User: The target is human Alsin (ALS2): GYIASLHELATTERRFYSKLSDIKSQILRPLLSLENLGTTTTVQLLQEVASRFSKLCYLIGQHGASLSSFLHGVKEARSLVILKHSSLFLDSYTEYCTSITNFLVMGGFQLLAKPAIDFLNKNQELLQDLSEVNDENTQLMEILNTLFFLPIRRLHNYAKVLLKLATCFEVASPEYQKLQDSSSCYECLALHLGRK

The starting nanobody is: QVQLVETGGGLVQPGGSLRLSCTASGFTFTQYAMNWVRQAPGKGLEWLSGITPGGYSTYYADSVKGRFTISRDNAKNTLYLQMNSLQPDDTAVYFCAKGGRVFDYYSSPDAFDIWGQGTQVTVSS

Predicted complex (target, then binder):
């Protein structure tokens, strides 16, 4: 029902926050601390991606905390409005996904120097666990792509949960329409950002 | 030794503008994110703005968004804050603070370990 679907949203948001936090602390921060990581230009591009990642991670953490607070109160239906109308939240997804796409199109992690590639190879098991890639034969660059595009997968998940929440209301109701419109917004955004 | 020195503070009328500078030495400036923080009389520290090591991404607190502009000149090891539309509640000591190689969005000012001495900005008619 409705409450169960809200618990699912809150639980999966906290899990996603934890995953992004682990990527930041265990991959991005150590990688960018290496000496001779790459050319100045390549390193700066990755630092730009990391800054957008940091902002997105922060906002997801805030969203997860807001959902948990709402569920403890069970008095405010406005958390759905926060998810739908937070331009800062949706803009951060867009900014991050655009930055990582641009980085990867321009050559991405293949432009990094040997110390960076060695770090990534040394941590391949961790990268595979964080990305949830099932195939053990998956190449490092594909694992990295999957890992850094997890936010697009999350947008699809938001759309699915919003549709599930909508089924708890009458089709003619304003609540149903709001949830379906929001779900469409997230799905459209995910398809747009996933194109390349 | 790592050093940050702020300049450009002063007295300005409401609606006025000031440009703050922060000159860095003792570290490779281009490798680190940089931040501006202020402290109003009797108040705590308030993070205002941050900029990535390359300068391509800038971030602002809601209280200053649209009025303040952070920038850096990596050739001169200098960080800037252009402040427009200043009001009396912008009166504070303004500090530059050194970040890490990875910009951390909305970091607590307590997390910064290297600060300048600050420059006083007073907005009064």
């Amino acid at each position: 029902g409705y409450i169960a679907s809200l618990h699912e949203l809150a639980t999966t948001e906290r899990r996603f926050y934890s995953k992004l936090s682990d990527i930041k602390s265990q991959i991005l921060r150590p990688l960018l601390s290496l000496e001779n990581l790459g050319t100045t230009t390549t390193v700066q591009l990755l630092q730009e991606v990391a800054s957008r990642f940091s902002k997105l991670c922060y906002l997801i953490g805030q969203h997860g905390a807001s959902l948990s607070s709402f569920l403890h109160g069970v008095k405010e239906a406005r958390s759905l409005v926060i998810l739908k109308h937070s331009s800062l939240f949706l803009d951060s997804y867009t900014e991050y996904c655009t930055s990582i796409t641009n980085f990867l199109v321009m050559g991405g992690f293949q432009l990094l120097a040997k110390p960076a590639i060695d770090f990534l190879n040394k941590n391949q098991e961790l990268l595979q666990d964080l990305s949830e890639v099932n195939d053990e034969n998956t190449q490092l660059m594909e694992i990295l792509n999957t890992l850094f595009f997890l936010p697009i997968r999350r947008l699809h998940n938001y759309a699915k949960v919003l549709l599930k929440l909508a089924t708890c209301f009458e089709v003619a109701s304003p609540e149903y329409q709001k949830l379906q419109d929001s779900s469409s917004c997230y799905e459209c955004l995910a398809l747009h950002l996933g194109r390349k | 030794q790592v050093q940050l020195v702020e300049t450009g503070g002063g007295l300005v009328q409401p609606g006025g503008s000031l440009r703050l500078s922060c000159t860095a030495s003792g570290f490779t400036f281009t490798q680190y994110a940089m931040n501006w923080v202020r402290q109003a009389p009797g108040k705590g520290l308030e993070w205002l703005s941050g900029i990535t090591p390359g300068g391509y991404s800038t971030y602002y607190a809601d209280s200053v968004k649209g009025r303040f502009t952070i920038s850096r000149d990596n050739a001169k090891n200098t960080l800037y804050l252009q402040m427009n539309s200043l009001q009396p509640d912008d009166t504070a000591v303004y500090f530059c603070a050194k970040g890490g190689r990875v910009f951390d969005y909305y970091s607590s000012p307590d997390a910064f370990d290297i600060w300048g001495q600050g420059t006083q900005v007073t907005v009064s008619s």

Where do they meet?

Model: The nanobody's CDR2 and CDR3 loops cover a mostly helical site. CDR2 gathers around target Glu48, while CDR3 reaches from target Lys24, Arg29 and Leu32 across to Tyr58. Numbering runs sequentially along each chain, without an antibody scheme. All structures and outcomes here are computed predictions, untested by experiment.

User: What does Tyr59Gln/Ser107Asn do to the nanobody?

Model: It is expected to hurt badly. Tyr59, in CDR2, hydrogen-bonds to target Ser51 and lies against Ser51 and Lys55, whereas binder Ser107 has no consistent contact. The variant cannot be placed reliably on the target. Losing the ring is a plausible cause, but the two changes are not separated here.

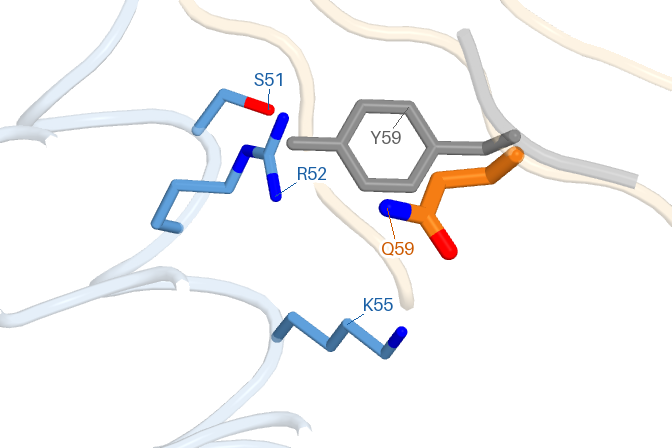
Tyr59Gln beside target Ser51, Arg52 and Lys55, with the old side chain gray, the new one orange and target residues blue. Throughout, dashed lines are the polar contacts of just the one model drawn; the discussion ignores those that don't recur across predictions.

User: And Tyr59His alone?

Model: This too is expected to hurt greatly, and again the pose is uncertain. Histidine is aromatic and can hydrogen-bond, but it is shorter, so it may be unable to reach target Ser51 while covering Lys55.

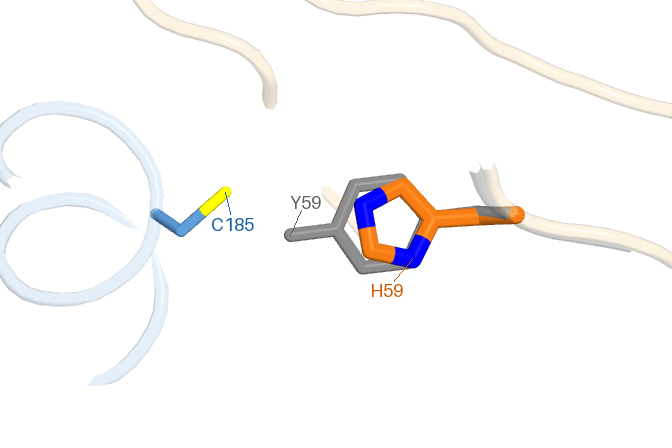
Tyr59His with target Cys185, the old binder laid onto the new pose.

User: What about Gly54Tyr/Ser107Asn?

Model: The pair is expected to hurt severely. Gly54 in CDR2 only grazes target Gln44 and Glu48, and the variant has no dependable pose. The loop may need glycine's small size or backbone freedom, though Ser107Asn could share the blame.

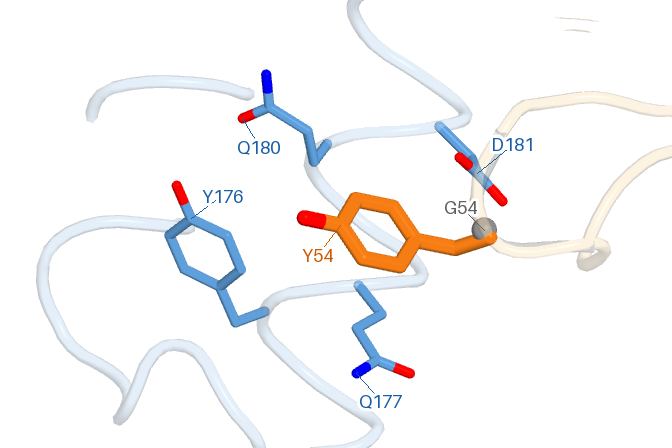
Gly54Tyr with target Tyr176, Gln177, Gln180 and Asp181, the old binder superimposed on the new pose.

User: How does Tyr105Trp fare?

Model: It is expected to hurt a great deal. Tyr105, in CDR3, rests against target Ser54, Lys55 and Tyr58, and its backbone hydrogen-bonds to that serine. With tryptophan, no trustworthy arrangement emerges; perhaps the double ring is too bulky. The starting design remains the baseline.

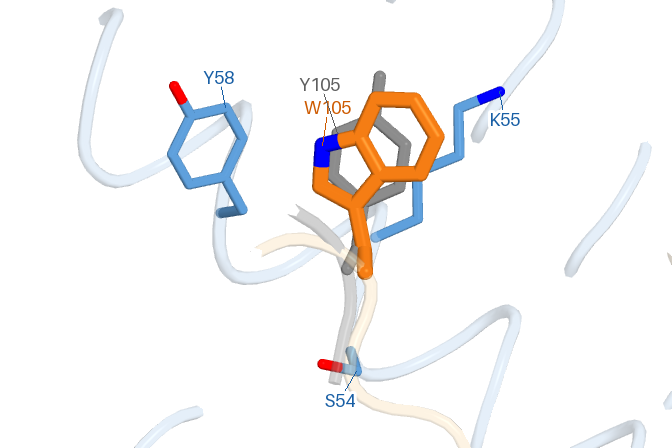
Tyr105Trp beside target Ser54, Lys55 and Tyr58.

User: What happens with Gly55Tyr/Asp104Glu?

Model: Together they are expected to help, and both enter the baseline. In CDR3, Asp104 forms salt bridges with target Lys24 and Arg29. Glutamate keeps both and, one carbon longer, also lies against that lysine. In CDR2, Gly55 just brushes target Glu48, and its replacement has no steady contact in this variant. Better reach at 104 may explain the gain, but neither change can be credited alone.

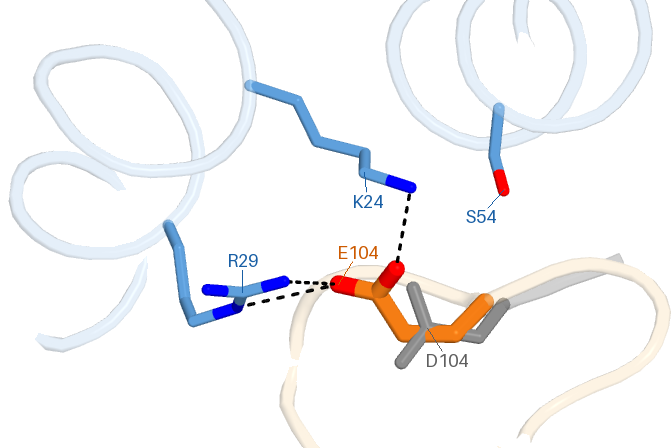
Asp104Glu beside target Lys24, Arg29 and Ser54.

User: What does Val102Trp do on that baseline?

Model: It is expected to hurt considerably. Val102, in CDR3, touches target Leu32, and tryptophan extends to Lys24, Arg29 and Ala50 as well. However, binder Tyr59 loses its hold on target Ser51 and hydrogen-bonds to target Arg52 instead, while the backbone of binder Phe103 bonds to that serine. The large ring seems to shift how the loops sit.

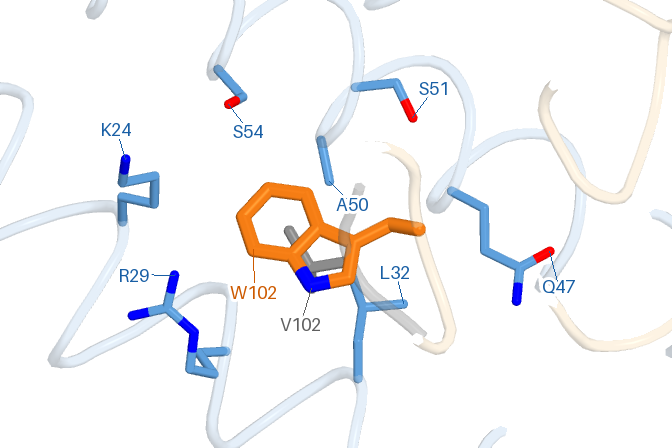
Val102Trp among target Lys24, Arg29, Leu32, Ala50 and Ser51.

User: And Tyr106Asp?

Model: Little difference is expected, so the baseline stays. Both side chains at this CDR3 position lean on target Tyr58, suggesting that the binder's ring is dispensable. Elsewhere, a few contacts form and others lapse.

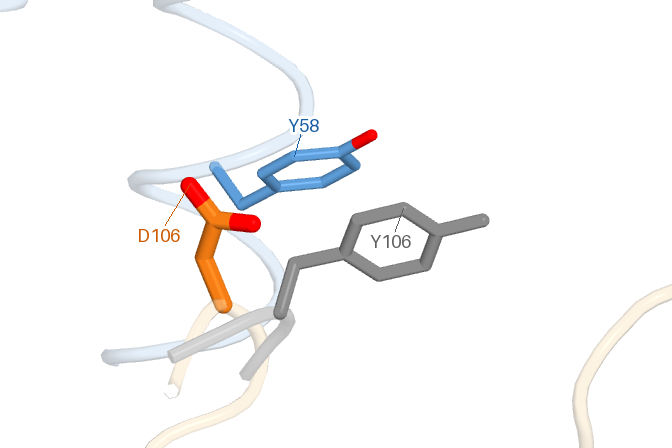
Tyr106Asp beside target Tyr58.

User: What about Tyr106Asn?

Model: This change is expected to help, and it joins the baseline. Asparagine stays against target Tyr58 and adds a hydrogen bond to it. Neither tyrosine nor the similarly sized aspartate makes that bond, so the neutral amide, which can donate as well as accept, probably explains the benefit. One possible cost is that framework Lys65 comes near target Lys55, another positive charge.

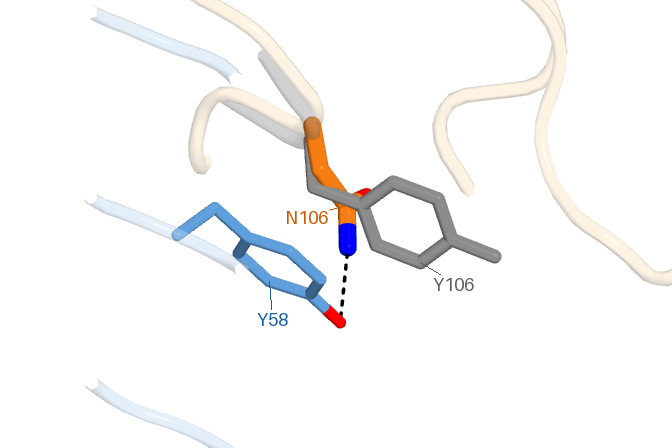
Tyr106Asn beside target Tyr58.

User: How does Glu104Tyr compare?

Model: It is expected to hurt, so glutamate stays. Tyrosine lies against target Lys24, Arg29 and Ser54 but gives up both salt bridges. In CDR2, Thr52 also loses target Glu48, and binder Ser57 loses its hydrogen bond to target Arg52. Packing appears to be a poor substitute for a negative charge here.

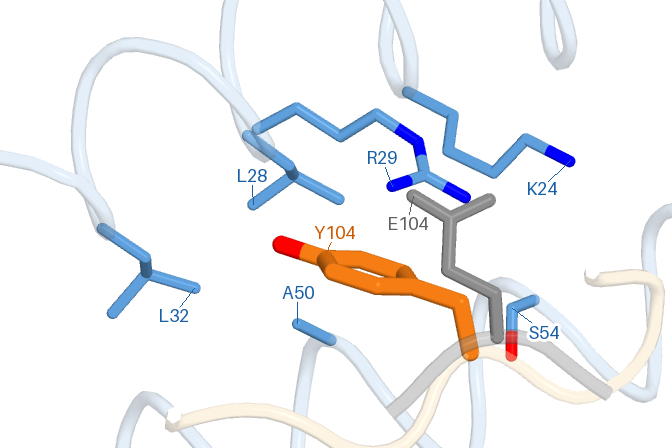
Glu104Tyr among target Lys24, Leu28, Arg29 and Ser54.

User: What does Val102Trp do with Asn106 in place?

Model: Now it is expected to be roughly neutral, and valine is retained. Beyond target Leu32, the ring reaches Lys24, Arg29, Gln47, Ala50, Ser51 and Ser54, but binder Tyr59 again loses target Ser51. New backbone hydrogen bonds from CDR2 to target Glu48 may help offset that. The same change can thus fare differently on different baselines.

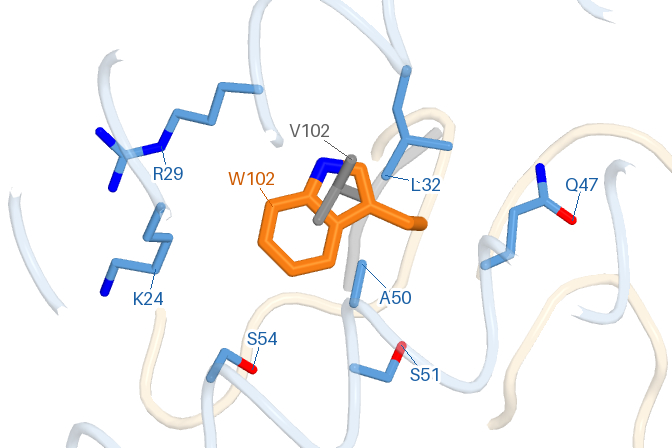
Val102Trp among target Lys24, Arg29, Leu32, Gln47, Ala50, Ser51 and Ser54.

User: And Tyr105Met?

Model: Methionine is expected to hurt and is not kept. The backbone bond to target Ser54 survives, as does contact with target Lys55 and Tyr58, but the packing against the serine goes. Neighbouring binder Asn106 also loses target Tyr58 altogether. Taken with the tryptophan variant, this suggests that tyrosine's particular size and shape suit the spot.

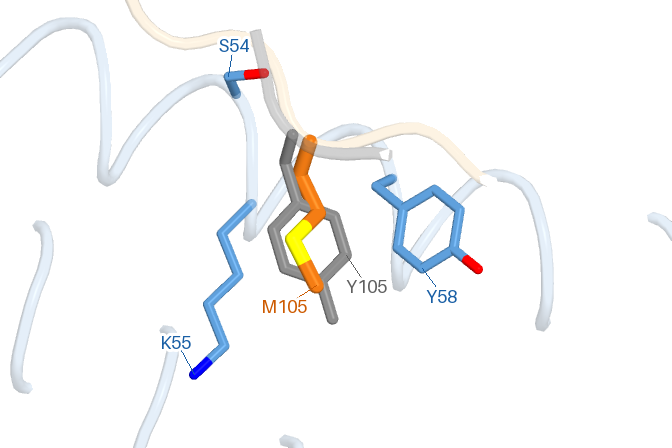
Tyr105Met beside target Ser54, Lys55 and Tyr58.

User: What about Val102Tyr?

Model: It is expected to hurt, leaving the baseline as it is. Tyrosine adds target Gln47 and Ala50 to valine's contact with Leu32, yet binder Tyr59 once more parts from target Ser51. The extra packing apparently fails to repay that loss.

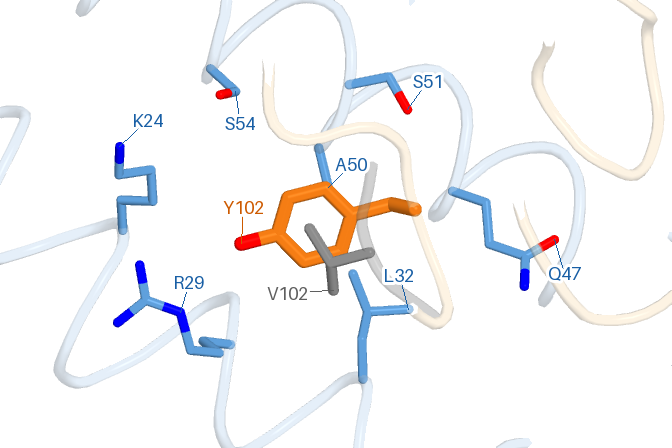
Val102Tyr among target Leu32, Gln47, Ala50 and Ser51.

User: And Val102Phe?

Model: No real change is expected, so valine stays. Phenylalanine spreads from target Leu32 to Lys24, Leu28, Arg29 and Ala50, a patch whose leucines and long side-chain stems suit a nonpolar group. As with the other rings, binder Tyr59 loses target Serine 51, which may cancel the benefit.

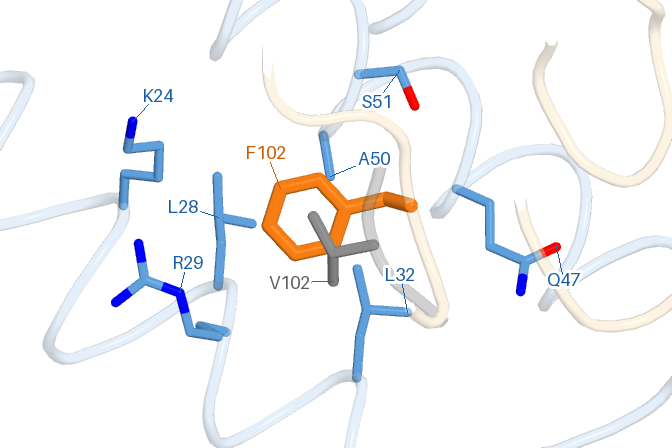
Val102Phe among target Lys24, Leu28, Arg29, Leu32 and Ala50.

User: How does Val102Met do?

Model: It is expected to help and becomes part of the baseline. Where valine touches only target Leu32, methionine also meets Lys24, Leu28, Arg29 and Ala50. These are phenylalanine's partners too, but now binder Tyr59 keeps target Ser51. A flexible, unbranched chain probably fills the patch without disturbing CDR2.

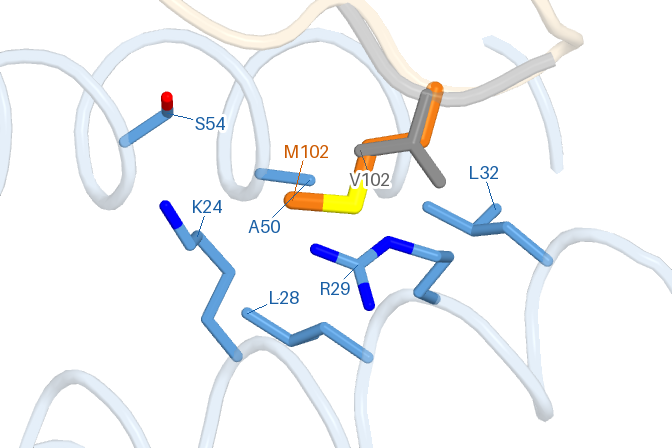
Val102Met among target Lys24, Leu28, Arg29, Leu32 and Ala50.

User: Which design is best overall?

Model: The one carrying Gly55Tyr/Val102Met/Asp104Glu/Tyr106Asn is predicted to be far better than the start, with a confidently modelled interface. In this complex, binder Tyr55 does settle against target Gln44, Leu45 and Glu48.

Its sequence is: QVQLVETGGGLVQPGGSLRLSCTASGFTFTQYAMNWVRQAPGKGLEWLSGITPGYYSTYYADSVKGRFTISRDNAKNTLYLQMNSLQPDDTAVYFCAKGGRMFEYNSSPDAFDIWGQGTQVTVSS

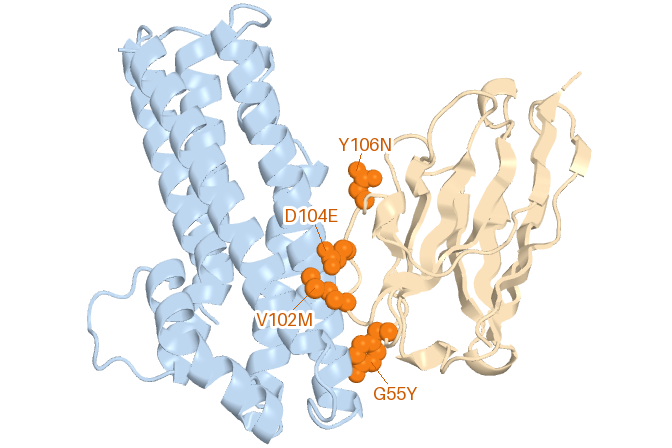
The whole final complex, with the target pale blue, the binder pale orange and side chains that differ from the start as orange spheres.

User: What does this target want from a binder?

Model: In CDR3, the predictions favor a flexible hydrophobic residue at 102 for the patch around target Leu28 and Leu32, and an acid at 104 facing target Lys24 and Arg29. They also favor tyrosine at 105 across target Ser54, Lys55 and Tyr58, with a small amide at 106 to hydrogen-bond to that target tyrosine.

In CDR2, they favor keeping Tyr59 against target Ser51 and Lys55. The small hydroxyl residues at binder positions 52 and 57 hydrogen-bond to target Glu48, though no variant probes them.

The predictions argue against replacing binder Tyr59 or Tyr105, removing the charge at 104, or combining Gly54Tyr with Ser107Asn. Aromatic rings at 102 are neutral at best, apparently because their added contacts cost others across the interface.